# Tuning a minibinder against a DjlA N-terminal domain-containing protein

Target sequence: MFLYLLPDAEQATFLKVARLMSVSDNTLLWDGKAHDELTGDTDLSNVSLAESEHERAIFDNFARECGKVYRADGVTKDLLARLKQLPLLRQADPDERARVACDLLGTLVDDTLTESMQPSSPKVMLYELMLLALADGEVSSVEEAQLRWLADRFGVDPYTYADLLERAMSINAEASRTIAIILE

Starting binder: SIKTYEELFAERIFQQLEYLIRNPERFTPDQKQQLIALLQEVKAIFEGMGDTDKVRKTEALIAKLRQ

Folding the sequences together gives this model.
Amino acid sequence: MFLYLLPDAEQATFLKVARLMSVSDNTLLWDGKAHDELTGDTDLSNVSLAESEHERAIFDNFARECGKVYRADGVTKDLLARLKQLPLLRQADPDERARVACDLLGTLVDDTLTESMQPSSPKVMLYELMLLALADGEVSSVEEAQLRWLADRFGVDPYTYADLLERAMSINAEASRTIAIILE
Amino acid sequence: SIKTYEELFAERIFQQLEYLIRNPERFTPDQKQQLIALLQEVKAIFEGMGDTDKVRKTEALIAKLRQ
């Protein structure tokens, strides 16, 4: 984890960005129900994101390494408020989810922050977010959209982006392959 | 400080095994012994990093597999 290379202010923004990316592609539940369980009696305004214990543990470990306790409900609440503005059929659409997540990223990563960042911070943040996204084995389309949005916002060129992603994928793939060999 | 490839690899192994070992009964005795050996290597890397929290957590995973 390279997080303590970042100044405290950048770490605070990084944790919000990391939280957003960790939940942004999670399954939506309406009144606790999946889309195929909806009835005329379902409260469609009661929207939540399904989060497994594994996903939460990954994020909590990530936050703890920054020496901070992060309250997850702020970013998740903002994400849900934005998704609820969409028609029901669009709320689960990956392209709409990616666009909403990137709009929220724009509020978290403003011009003042990007102008004050240390030269190494963009690559550190991006690499750690790639590792976080690969924790489940693959980068989703919603996560990829956010990573590319961040790379563009930070001025990270496409060759550097591709190199960082390849390195993150290589470490993750090697770990998975080692475990798979052991387990057949 | 900047982590080595080996340190990043150990962290990835630990993260994946922490999830899988929540259900240790799914593994055969031979698989458990191989996972223990891997976790002992991972623990040594965390000890070298001075990451006492991950050392303790790795020891807990080994203990779960030995039950």

The target is a co-chaperone DjlA N-terminal domain-containing protein from Gammaproteobacteria. Its site combines a largely hydrophobic helical face from Ile171 to Leu183, a polar patch at Asn61, Arg64 and Glu65, and the chain's first residues. The binder has 67 residues and three helices.

All structures and outcomes here are computed, and none has been checked by experiment. Each mutant is built from, and compared with, the incumbent, the best design so far.

## 1. R12Y and I13M

In binder helix 1, Arg12 touches target Leu131 and Ile171, while Ile13 meets target Ala175, Thr178 and Ile179. What do R12Y and I13M do?

Prediction: Modelled affinity increases greatly, making this the incumbent. Met13 keeps the same partners, while Tyr12 adds target Ala175 and a hydrogen bond to Asn172. Broader packing may help, though neither swap is tested alone.

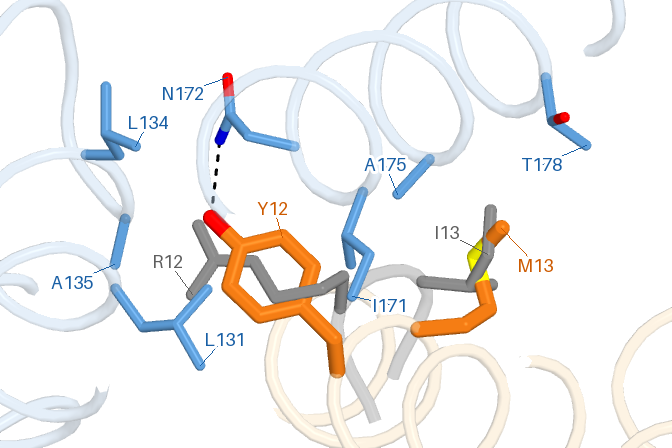
R12Y and I13M, with old side chains gray, new ones orange, and target residues including Leu131, Asn172 and Ala175 blue. Throughout, dashed lines are the polar contacts of just the one model drawn; only those that persist from model to model count as bonds in the text.

## 2. L17F

Binder Leu17, in helix 1, rests against target Ile179. How does L17F fare?

Prediction: It comes out far behind, with no reliable binding arrangement. The ring may be too bulky here.

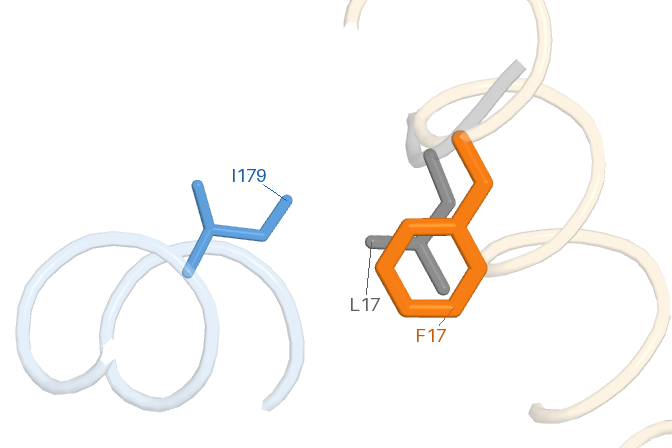
L17F beside target Ile179.

## 3. L8I, Q15S and L35W

Binder Leu8 touches target Met1 and Phe2, Gln15 hydrogen-bonds to target Asn61, and Leu35, in helix 2, meets target Ile182. What follows from L8I, Q15S and L35W?

Prediction: Expected affinity decreases sharply. Ile8 shifts to target Ile171, Ser15 only grazes Asn61, and Trp35 adds target Ile179 and Leu183. Binder Leu17 and Leu20 lose those two partners, suggesting that tryptophan crowds them.

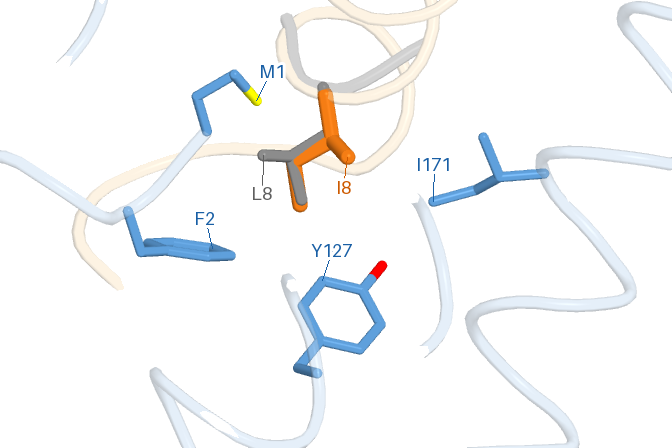
L8I with target Met1, Phe2 and Ile171.

## 4. Q15F, F27V and K57A

Binder Gln15 bonds to target Asn61, loop residue Phe27 covers target Leu183, and Lys57, in helix 3, lies near target Arg64. How do Q15F, F27V and K57A compare?

Prediction: Together they are very harmful. Phe15 lies against target Ile58, Asn61 and Ala135, while Val27 and Ala57 make no lasting contact. The lost hydrogen bond and loop packing may outweigh the gains.

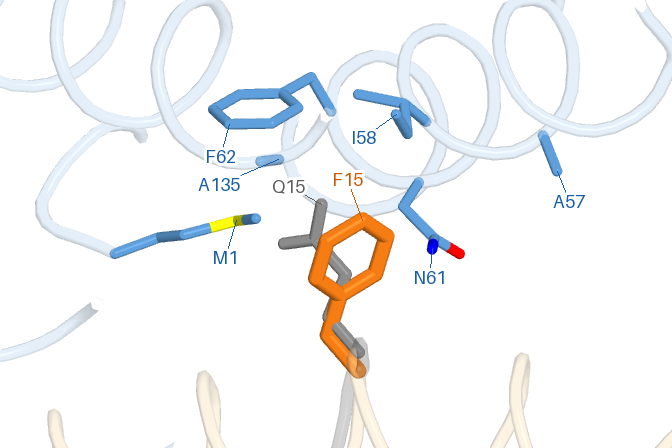
Q15F among target Ile58, Asn61 and Ala135.

## 5. K57R

Binder Lys57 faces another positive charge, target Arg64. What does K57R change?

Prediction: The mutant comes out ahead and becomes the incumbent. Arg57 now lies against Arg64. Flat guanidinium groups can stack despite their like charges, which may explain the gain.

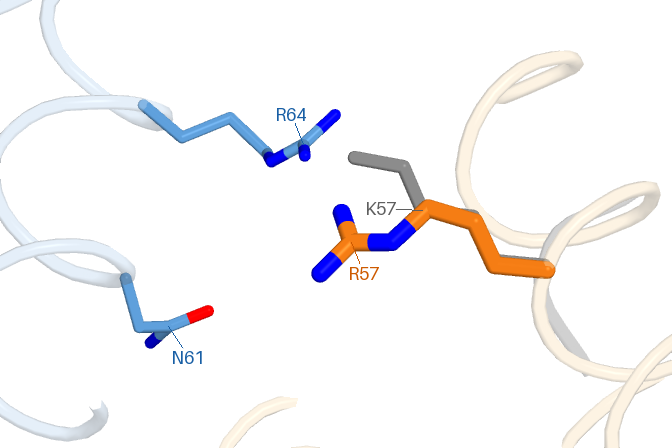
K57R near target Asn61 and Arg64.

## 6. Y19K and L35Y

Binder Tyr19 leans on target Glu53 and His54, and Leu35 on target Ile182. What happens with Y19K and L35Y?

Prediction: Computed affinity decreases steeply, and the binder's placement becomes uncertain. Losing a ring at 19 or crowding position 35 could be responsible.

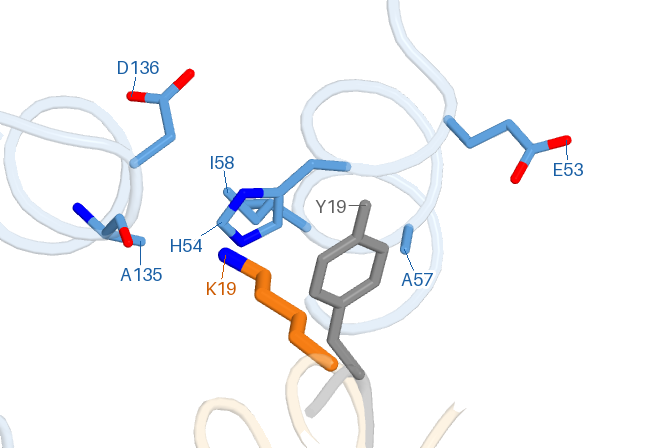
Y19K, overlaid on the earlier design's pose, near target Glu53 and His54.

## 7. K54Q

Binder Lys54, in helix 3, forms a salt bridge with target Glu65. What is the effect of K54Q?

Prediction: The swap is harmless, finishing about level, and the incumbent stays. Gln54 lets go of the target, while binder Lys3 pairs with Glu65, perhaps compensating.

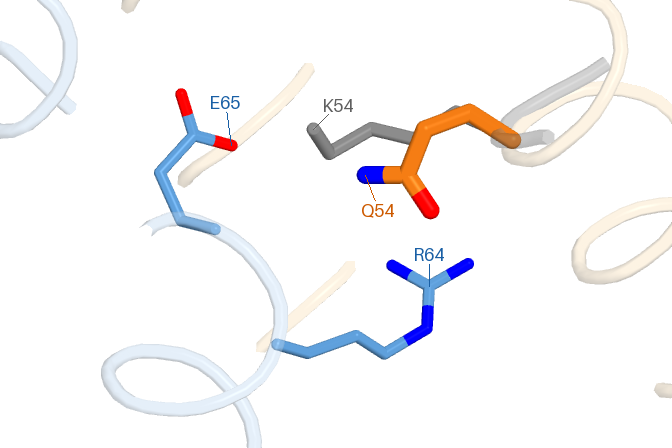
K54Q beside target Arg64 and Glu65.

## 8. L35Y, L38F and K54L

Binder Leu35 and Leu38 share target Ile182, and Lys54 pairs with target Glu65. Where do L35Y, L38F and K54L leave the design?

Prediction: It falls far behind, without a dependable complex. Two aromatic rings may not fit where the leucines sit.

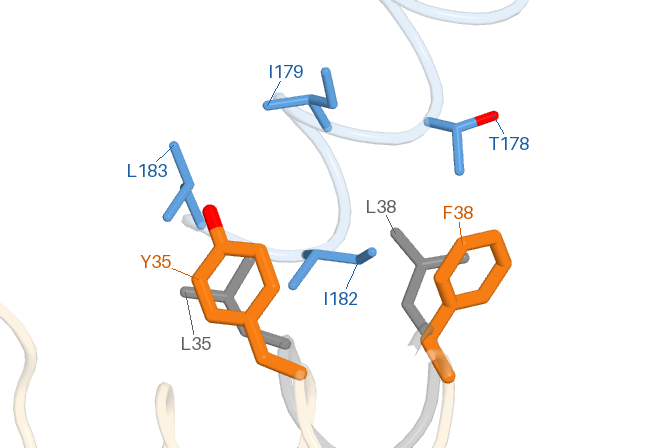
L35Y and L38F around target Ile182.

## 9. F27V and R57Q

Binder Phe27 contacts target Leu183, and Arg57 contacts target Arg64. What do F27V and R57Q bring?

Prediction: The pair is strongly harmful. Val27 loses its hold and Gln57 only brushes Arg64. Lost packing at either position could matter more than the relieved charge repulsion.

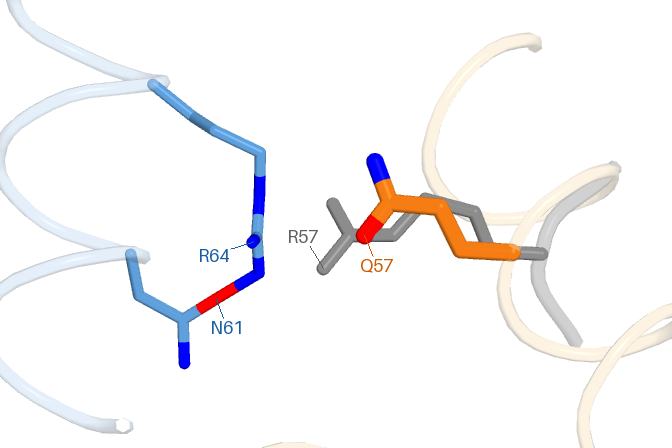
R57Q with target Asn61 and Arg64.

## 10. I2V and Q31F

Binder Ile2 touches target Leu5, while Gln31, in helix 2, hydrogen-bonds to the backbone of target Leu183. How do I2V and Q31F perform?

Prediction: Modelled affinity decreases greatly, and no trustworthy arrangement emerges. One plausible cause is that phenylalanine cannot supply that hydrogen bond.

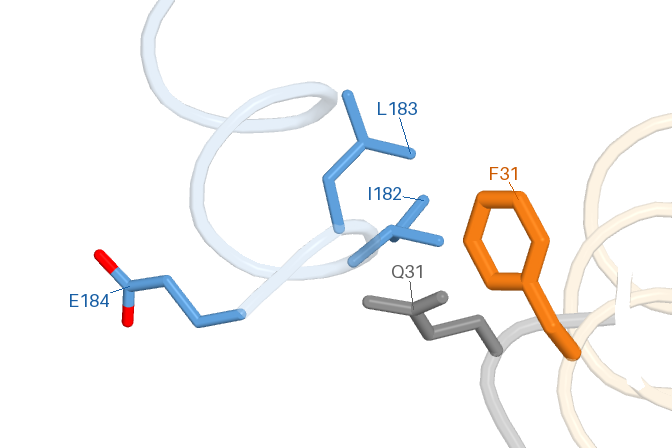
Q31F near target Ile182, Leu183 and Glu184.

## 11. S1W, F9N and Q31V

Binder Ser1 bonds through its backbone to target Tyr4, Phe9 covers target Glu174 and Ala175, and Gln31 holds target Leu183. What about S1W, F9N and Q31V?

Prediction: This mutant lands far behind. Trp1 moves to target Phe2, Asn9 keeps only Glu174, and Val31 scarcely reaches the target. Losing the Gln31 bond is again a suspect.

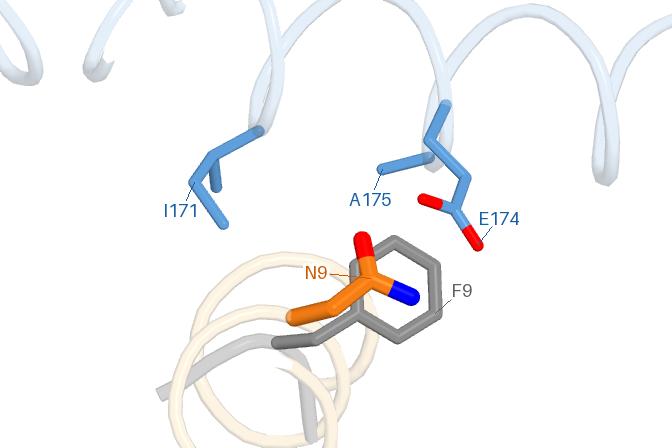
F9N with target Ile171, Glu174 and Ala175.

## 12. E11M, Q15H and F27I

Binder Glu11 bonds to target Met1's backbone, Gln15 to target Asn61, and Phe27 covers target Leu183. What results from E11M, Q15H and F27I?

Prediction: The combination is very harmful. The complex is too uncertain for its contacts to show why.

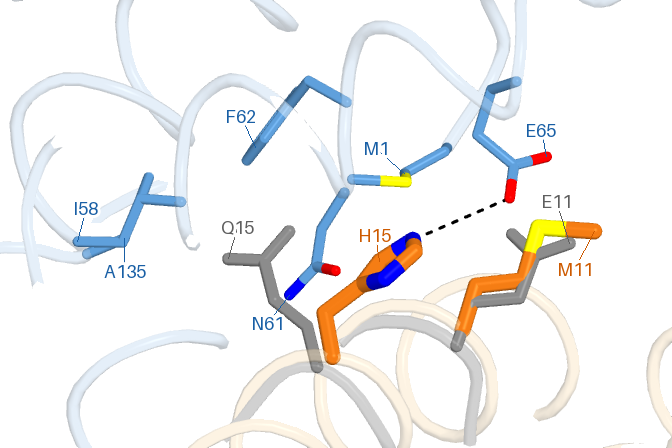
E11M and Q15H near target Met1, Asn61 and Glu65.

## 13. L20P

Binder Leu20, late in helix 1, touches target Leu183. How does L20P compare?

Prediction: Expected affinity decreases sharply. Pro20 makes no stable contact, and binder Gln15 loses its bond to target Asn61. Proline probably distorts the helix as well as removing packing.

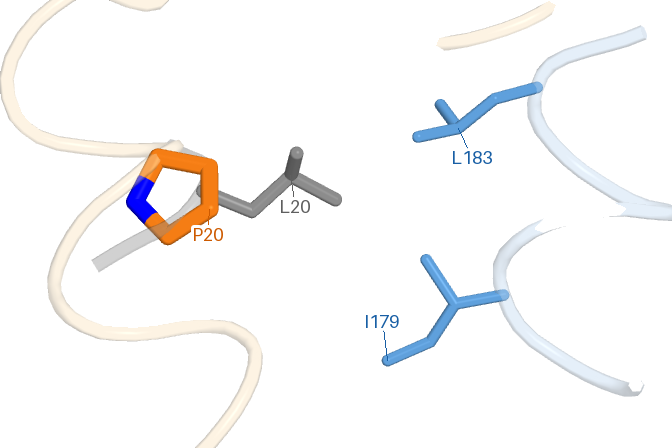
L20P beside target Ile179 and Leu183.

## 14. Y5P

Binder Tyr5, early in helix 1, touches target Ile171 and hydrogen-bonds to Glu174. How does Y5P compare?

Prediction: It is helpful and joins the incumbent. Pro5 makes no lasting contact, while binder Arg22 gains a salt bridge to target Glu53. Proline often suits a helix's first turn, but the local contacts do not explain the gain.

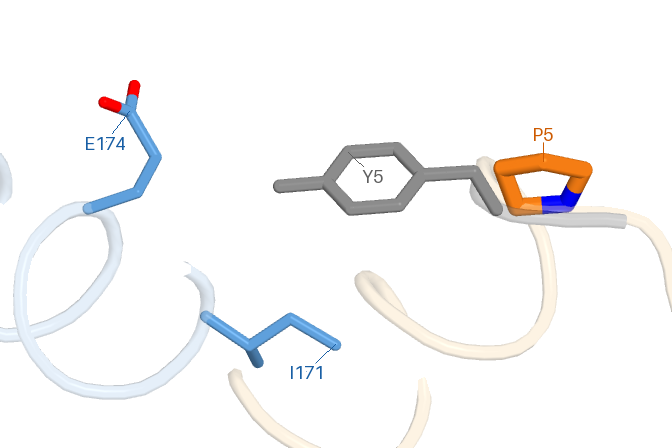
Y5P beside target Ile171 and Glu174.

## 15. Y12R, T28S and F46L

Binder Tyr12 sits among target Leu131, Ile171, Asn172 and Ala175, whereas binder Thr28 and Phe46 lie off the interface. What do Y12R, T28S and F46L do?

Prediction: The mutant comes out behind. Arg12 still bonds to Asn172 but covers less surface. That may contribute, as may changes within the binder's fold.

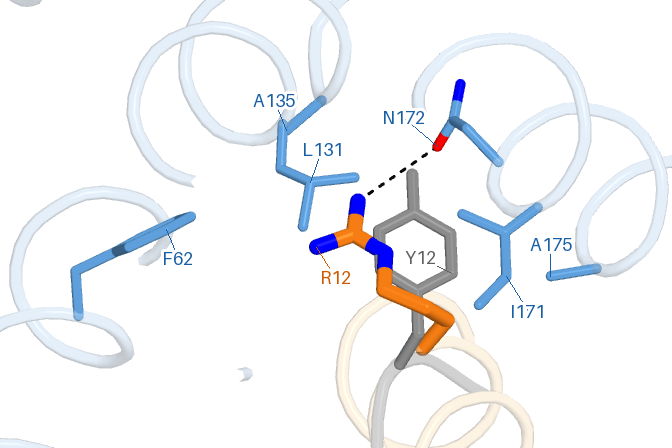
Y12R among target Leu131, Ile171 and Asn172.

## 16. F9L

Binder Phe9 now spans target Ile171, Glu174 and Ala175. What follows from F9L?

Prediction: Computed affinity decreases. Leu9 no longer reaches Ile171, a loss that seems costly with these neighbours.

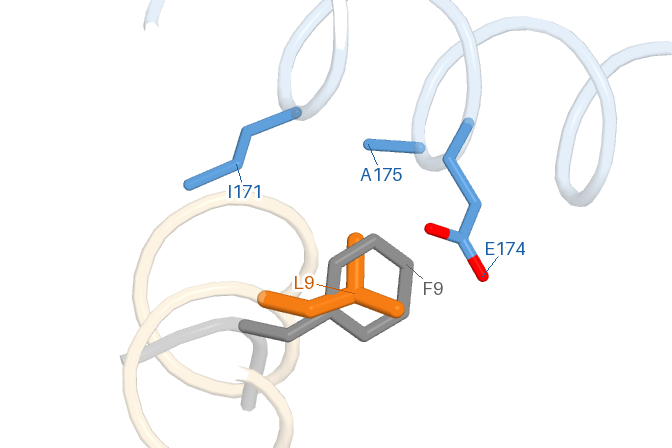
F9L against target Ile171, Glu174 and Ala175.

## 17. F9L, Y12R and M13L

Binder Phe9 and Tyr12 share target Ile171 and Ala175, while Met13 touches target Ala175, Thr178 and Ile179. What happens when F9L, Y12R and M13L combine?

Prediction: Modelled affinity increases, and all three enter the incumbent. Leu13 keeps methionine's partners, Leu9 touches target Glu174 and Ala175, and Arg12 only Ile171. Binder Gln16 gains bonds to target Asn172, but does so in mutant 15 too. The swaps appear to depend on one another in ways the contacts leave unexplained.

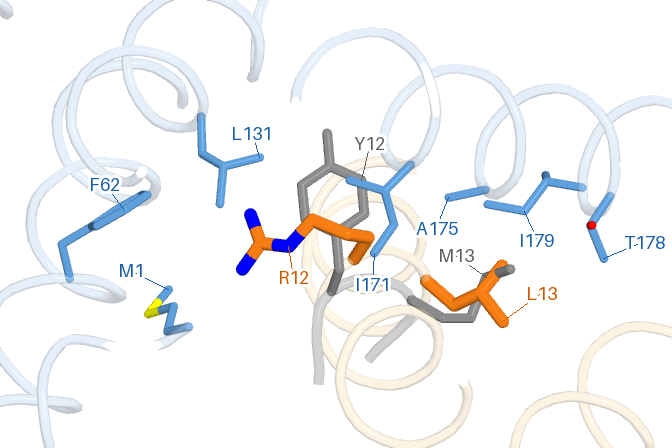
Y12R and M13L with target Ile171, Ala175, Thr178 and Ile179.

## 18. E11D

Binder Glu11 bonds to target Met1's backbone, close to the like-charged target Glu65. What does E11D change?

Prediction: The swap is harmful. Asp11 keeps the bond, but binder Glu18 and Arg57 lose theirs to target Asn61. The shorter side chain may pull the binder out of position.

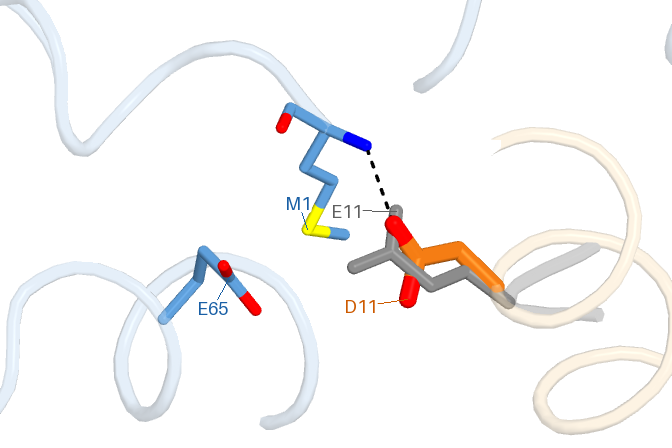
E11D near target Met1 and Glu65.

## What the target wants

Mutant 17 is the best overall, far ahead of the start in the prediction. It carries Y5P, F9L, I13L and K57R.

Final binder: SIKTPEELLAERLFQQLEYLIRNPERFTPDQKQQLIALLQEVKAIFEGMGDTDKVRRTEALIAKLRQ

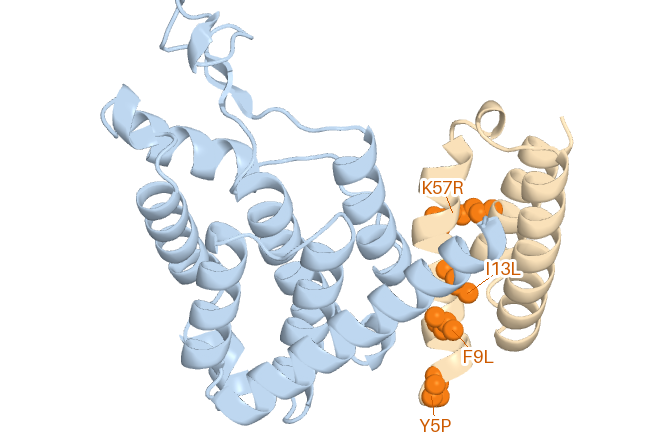
The final complex, with the target pale blue, the binder pale orange and side chains that differ from the start as orange spheres.

The predictions favor moderately sized hydrophobic side chains along the target's Ala175 to Leu183 face, supplied by binder leucines 13, 17, 20, 35 and 38. They also favor binder Phe27 and Gln31 around target Leu183, although that evidence comes from combined swaps. Binder positions 9, 12 and 13 are best chosen together, with leucine, arginine and leucine leading.

Among polar contacts, the favored binder has Glu11 reaching target Met1, Gln16 bonding to target Asn172 and Ser176, and Arg57 against target Arg64. Binder Lys54's salt bridge appears dispensable.

The predictions argue against aromatic rings at binder position 17 and probably 35, a shorter acid at 11, and proline at 20, even though they favor proline at 5.